# Designing a minibinder for a Gryllotalpicola PemK/MazF toxin

The target is a type II toxin-antitoxin system PemK/MazF family toxin from Gryllotalpicola.

Target sequence: MGVLAVGEIVAVDFPFTDGSRLKRRPAMVVASMTRGDAVVSYITSQPQPGSVLLPSRFVSTTGGGLPLDSFIRPEKLYTVGPSAVVRRLGEADRRVVHEVLARLRELFTPR

Starting binder: DMAITKRQLEVIAWMVNDKMGGDLDEYYEELAKELFKEFKKAAKTLKAQLKLVKKLKKEARKEGDEEKLAFLEGVDEWLEKQAAQ

Structure prediction before any mutation:
Amino acid sequence: MGVLAVGEIVAVDFPFTDGSRLKRRPAMVVASMTRGDAVVSYITSQPQPGSVLLPSRFVSTTGGGLPLDSFIRPEKLYTVGPSAVVRRLGEADRRVVHEVLARLRELFTPR
Amino acid sequence: DMAITKRQLEVIAWMVNDKMGGDLDEYYEELAKELFKEFKKAAKTLKAQLKLVKKLKKEARKEGDEEKLAFLEGVDEWLEKQAAQ
């Protein structure tokens, strides 16, 4: 897997809380790290307070895209290694990427 | 003119499974594979795919198959949006 770029939408295998199974879900790359690791924000089908709308049309379709509208939870962060990344789905529109990054800056900035 | 791809069906399967509670990845992936086979056999255009999916939704609803219906609703949503463009 080549280096993941900020704003890419990827399919990731996440462990269930009990560690016994994997669930495959889309996520947005928000940081690239050394040795191919990346930090991703979780994407869900259900709107929640603070989530960022991700319209289907705002993701490129080269790897299948993200066919349905969804929501990014910027604060739901995971560090993932290359083996957990199943496939690149596309790239999110800059406007959505900038909104997610702004939410992360705010989250990490004390009042 | 842009008929749905196998890759798009797979992603829809993952997204619908998430909506339905998240425990049935293999089941929804199999639904995507079977639907794609049906499309290759008998529904190669967007219009044909729309017609087939609406028929399959009626059948799933009659059978009470809520998981299959949820998947088909996701596919139908994509197809309807594509057709409206």

Every structure and binding effect here is computed rather than measured.

## M15→K/E29→R

Q: So if I introduce M15→K/E29→R, does predicted binding go down?

A: Yes, it drops sharply. In the binder's helix 1, M15 lies against target L66 and L68, while helix 2's E29 forms a salt bridge with target R24. The variant finds no reliable placement. Positive charge plausibly suits neither the leucines nor the arginine.

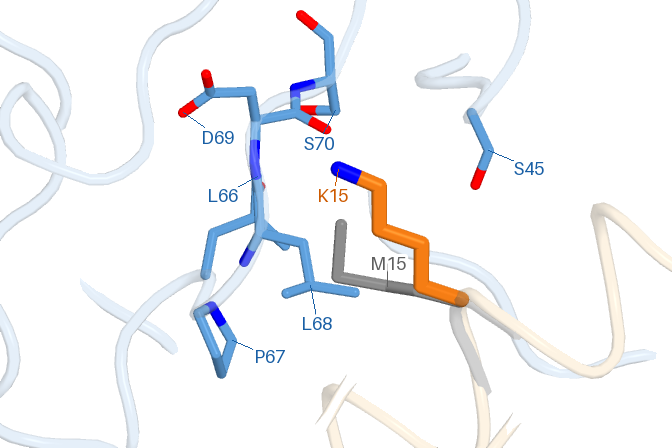
M15→K, overlaid on the earlier pose near target S45, L66 and L68, with the old side chain gray, the new orange and target residues blue. Here and below, any dashes link polar atoms that lie close in one sampled model; the text goes by what most predictions agree on, which may be fewer bonds.

## T5→I/E67→Q

Q: What happens to predicted affinity when T5→I/E67→Q enters the binder?

A: Affinity rises, and this becomes the baseline. Neither position 5 (helix 1) nor 67 (helix 4) holds a lasting target contact before or after, so contacts don't explain the gain.

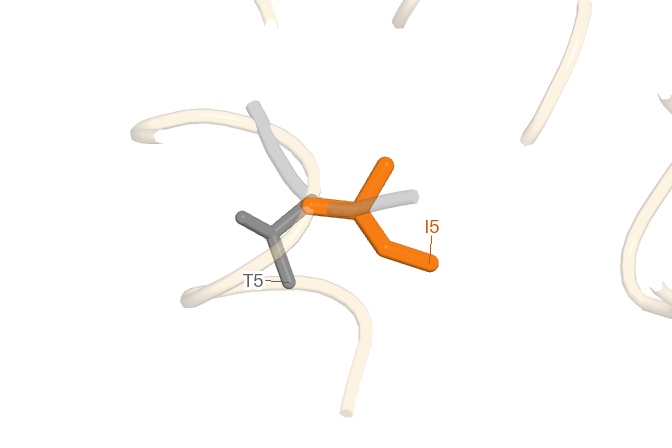
T5→I, with no target residue near enough to draw.

## V11→K/E29→Q

Q: Does V11→K/E29→Q weaken or strengthen modelled binding?

A: It weakens greatly, with no dependable pose. In the baseline, helix 1's V11 rests on target L66 and P67, while E29 only grazes target R24. A charge on that nonpolar patch is the likelier problem.

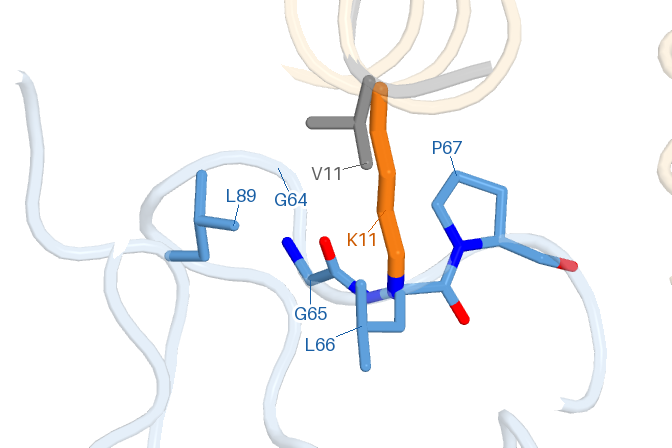
V11→K, overlaid on the earlier pose near target L66, P67 and L89.

## Q8→G/D23→W

Q: If I introduce Q8→G/D23→W, does computed binding go down?

A: Yes, steeply, and placement becomes uncertain. Glycine removes the helix 1 side chain that sits against target G64 and P67, and may loosen the helix. Tryptophan adds bulk to a binder loop that only brushes target F16 and R21. Either could be responsible.

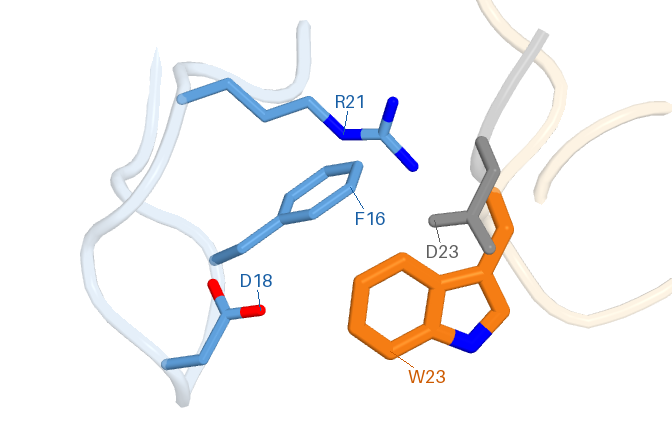
D23→W beside target F16, D18 and R21.

## V11→L/D23→E

Q: What happens to expected affinity with V11→L/D23→E?

A: It holds about steady, and the baseline stays. Leucine keeps the contact with target P67 and trades L66 for L89, a similarly nonpolar partner. E23 makes no lasting contact. Elsewhere, binder Q8 gains a hydrogen bond while E10 and D25 lose salt bridges, possibly balancing out.

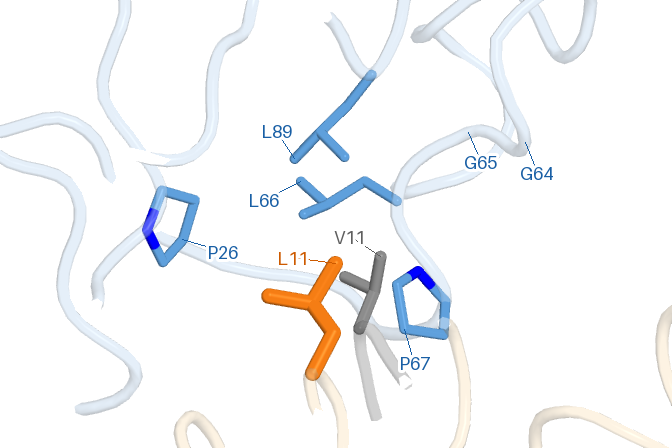
V11→L among target L66, P67 and L89.

## R7→E/D23→W

Q: Does R7→E/D23→W weaken or strengthen predicted binding?

A: It weakens considerably. Helix 1's R7 hydrogen-bonds to the target's T62 backbone and touches G63; E7 instead meets target R87. W23 settles against target F16, but binder D25 loses its salt bridge with target R25. Both designs containing W23 fare badly, which casts suspicion on it without isolating it.

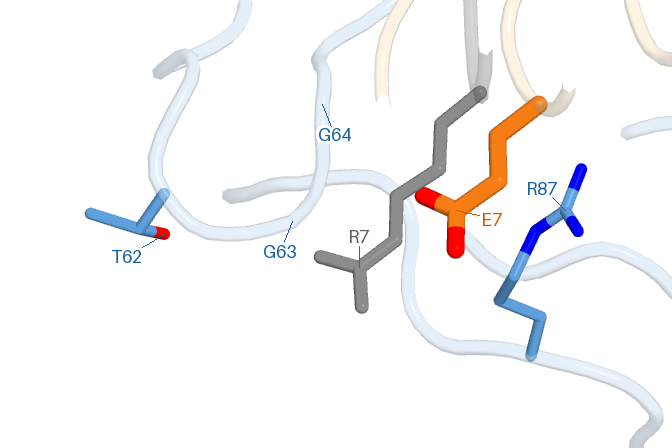
R7→E near target T62, G63 and R87.

## W14→Y/W78→L

Q: So if I introduce W14→Y/W78→L, does modelled binding go down?

A: Yes, it falls a long way, with no trustworthy pose. The binder's W14 (helix 1) covers target A11 and R24, and its W78 (helix 4) leans on target P67. Broad aromatic rings suit arginine and proline, and the smaller replacements may cover too little.

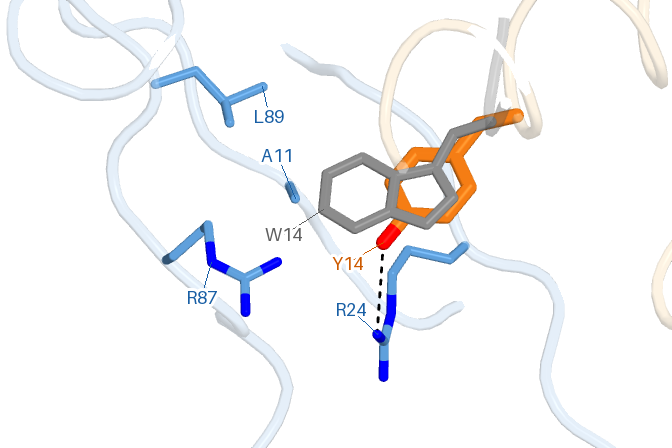
W14→Y near target A11, R24, R87 and L89.

## Q8→H/K81→R

Q: What happens to computed affinity when Q8→H/K81→R is introduced?

A: Affinity falls heavily, and the binder docks differently. H8 keeps glutamine's contact with target P67 but loses G64. In helix 4, R81 fails to retain lysine's salt bridge with target D69, so preserving a charge need not preserve its pairing.

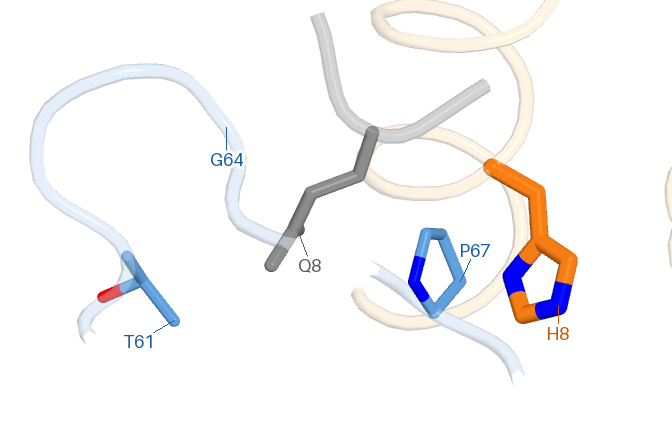
Q8→H near target T61, G64 and P67.

## R7→K/E10→M

Q: Does R7→K/E10→M weaken or strengthen expected binding?

A: It strengthens, and both substitutions join the baseline. Position 7 leaves target T62 and G63 to lie against R87. Also in helix 1, M10 gives up glutamate's salt bridge with R87 and finds no steady partner. Meanwhile, binder Q8 gains hydrogen bonds to target R87 and the G64 and G65 backbone, which may outweigh that loss.

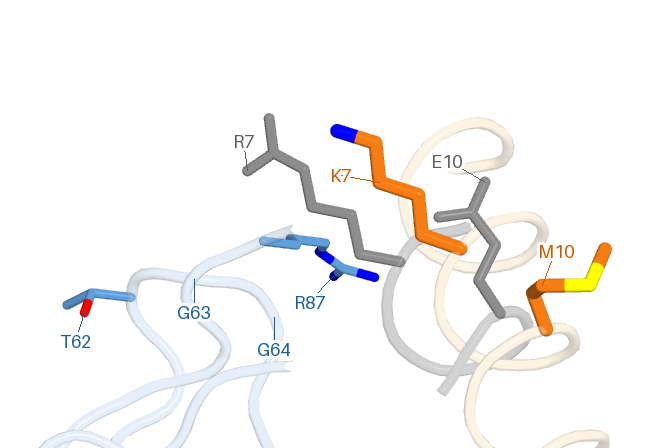
R7→K/E10→M near target T62, G63, G64 and R87.

## W14→Y/M15→Y

Q: If I introduce W14→Y/M15→Y, does predicted binding go down?

A: Yes, drastically, and no convincing pose emerges. Baseline W14 contacts target R24 and R25, while M15 fits against target L66, P67 and L68. Tyrosine may be too small for the first site or too rigid and bulky for the second.

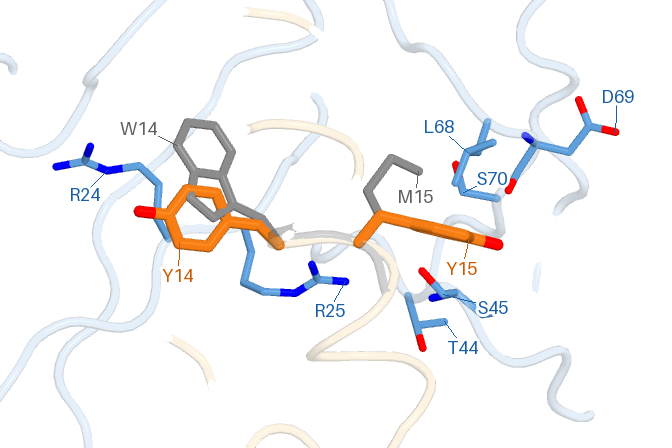
W14→Y/M15→Y, overlaid on the earlier pose near target R24, R25, S45 and L68.

## I4→E/K68→F

Q: What happens to modelled affinity with I4→E/K68→F?

A: It falls markedly. Neither original residue steadily contacts the target. F68, in helix 4, stays clear, while E4, in helix 1, skims target G63 and G64. Binder Q8 loses its hydrogen bonds to target G65 and R87, perhaps because the nearby glutamate disturbs them.

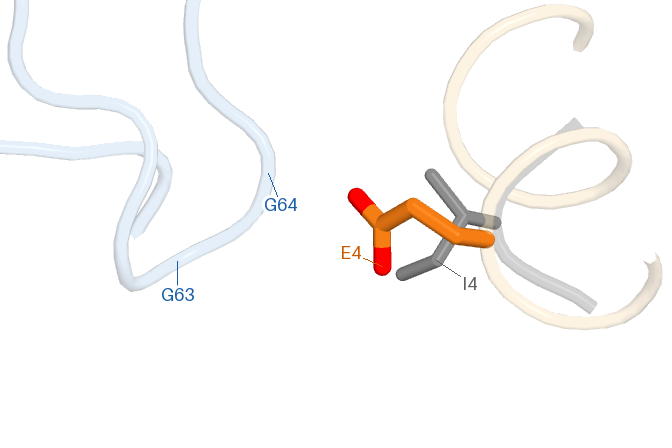
I4→E beside target G63 and G64.

## D18→F/W78→H

Q: Does D18→F/W78→H weaken or strengthen computed binding?

A: It weakens severely, leaving the pose unresolved. Helix 1's D18 forms a salt bridge with target R25 and hydrogen-bonds to Y42, T44 and the S45 backbone. A phenylalanine side chain can do none of this, and H78 offers target P67 a smaller ring than tryptophan does.

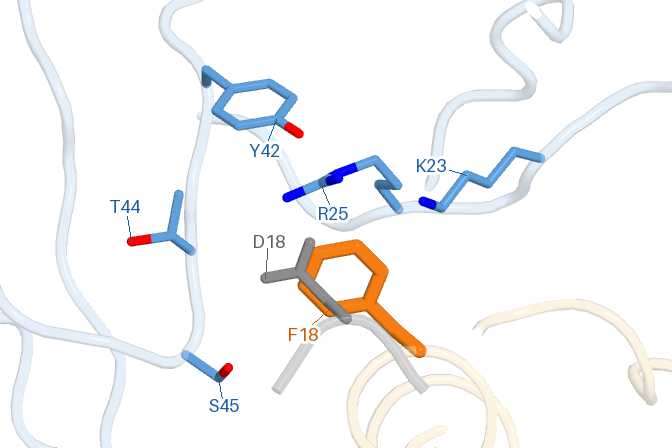
D18→F near target R25, Y42, T44 and S45.

## K7→L/V11→A

Q: So if I introduce K7→L/V11→A, does expected binding go down?

A: Yes, by a wide margin, with no clear docking position. Baseline K7 lies along target R87, and V11 against target P67. Alanine may leave a gap beside the proline, though leucine's shorter, branched chain could also matter.

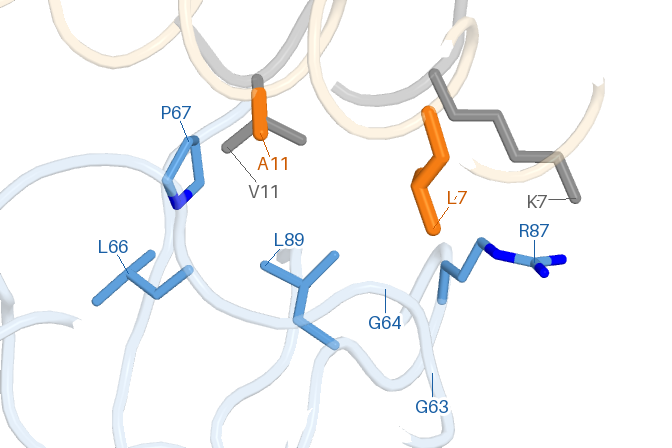
K7→L/V11→A near target L66, P67, R87 and L89.

## D18→Q/K81→Y

Q: What happens to predicted affinity when D18→Q/K81→Y is introduced?

A: Affinity plunges, and the pose is uncertain. Glutamine can hydrogen-bond but lacks the charge that pairs D18 with target R25. Tyrosine removes the charge from K81, which pairs with target D69 and hydrogen-bonds to S56. Losing these salt bridges is a plausible cause.

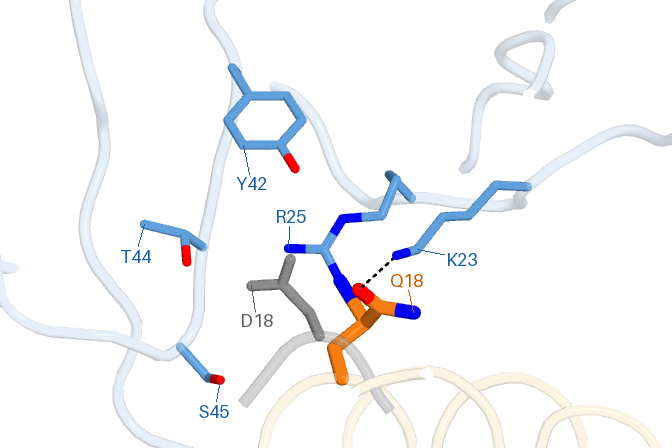
D18→Q near target R25, Y42, T44 and S45.

## V11→M/K19→I

Q: Does V11→M/K19→I weaken or strengthen modelled binding?

A: It weakens substantially, without a credible pose. Methionine is nonpolar like V11, but may fit target P67 less well than valine or leucine. Helix 1's K19 bonds to target Q46 through its backbone, which isoleucine also has, so contacts leave the cause unclear.

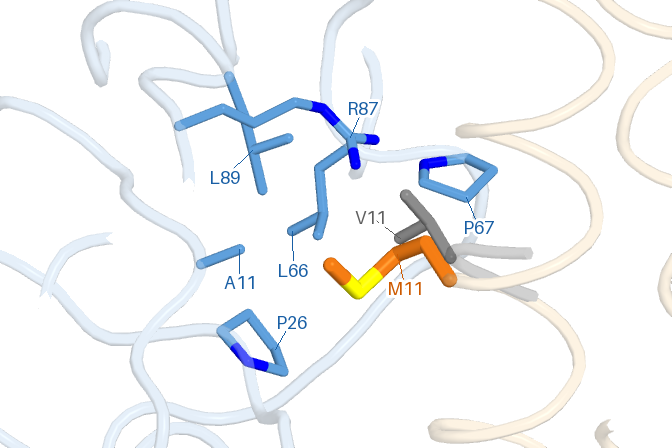
V11→M among target L66, P67 and L89.

## K6→E/M15→Q

Q: If I introduce K6→E/M15→Q, does computed binding go down?

A: No, it goes up, and both substitutions are kept. Position 6, in helix 1, has no steady target contact either way. Q15 retains methionine's backbone hydrogen bond to target S45 and its fit against L66 and L68, loses P67, and adds a hydrogen bond to the L68 backbone. A slim, neutral amide may suit this site better than lysine or tyrosine, though E6 could contribute.

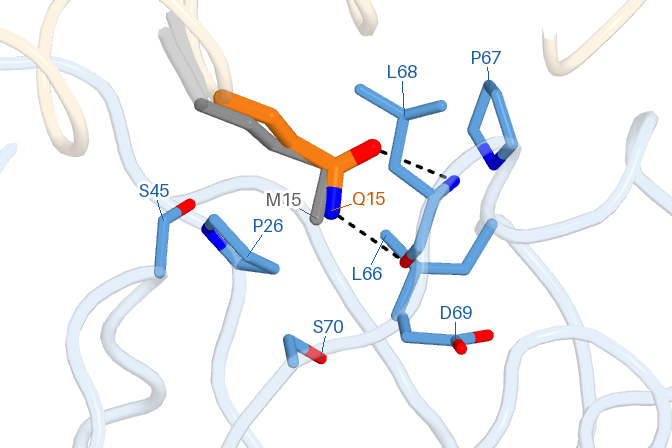
M15→Q near target S45, L66, P67 and L68.

## The resulting binder

The best design carries T5→I/K6→E/R7→K/E10→M/M15→Q/E67→Q. It is predicted to bind far better than the start, with a confidently modelled interface.

Final binder: DMAIIEKQLMVIAWQVNDKMGGDLDEYYEELAKELFKEFKKAAKTLKAQLKLVKKLKKEARKEGDEQKLAFLEGVDEWLEKQAAQ

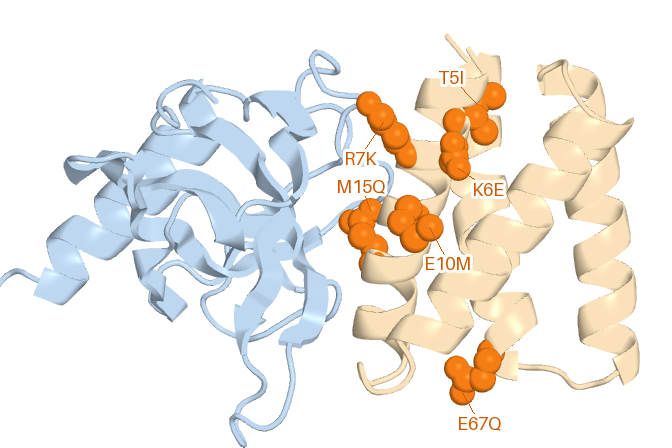
The final complex, with the target pale blue, the binder pale orange and side chains that differ from the start as orange spheres.

## What this target wants

The predictions favor a binder whose helix 1 combines nonpolar packing with well-placed polar groups. Around target P67 and L68, that means valine (or perhaps leucine) at 11 and isoleucine at 12, supported by W78 from helix 4. W14 covers target A11 and R24, and K7 lies along R87. Glutamines at 8 and 15 hydrogen-bond to the exposed backbone of the target's G64–L68 loop.

They also favor complementary charges: binder D18 and D25 opposite target R25, binder D23 opposite target R21, and binder K81 opposite target D69.

Since substitutions come in pairs, individual blame remains an inference. Still, the predictions argue against lysine at 11 or 15, alanine or methionine at 11, tyrosine at 15, tryptophan at 23, glutamate at 4, shrinking W14 or W78, and replacing Q8, D18 or K81.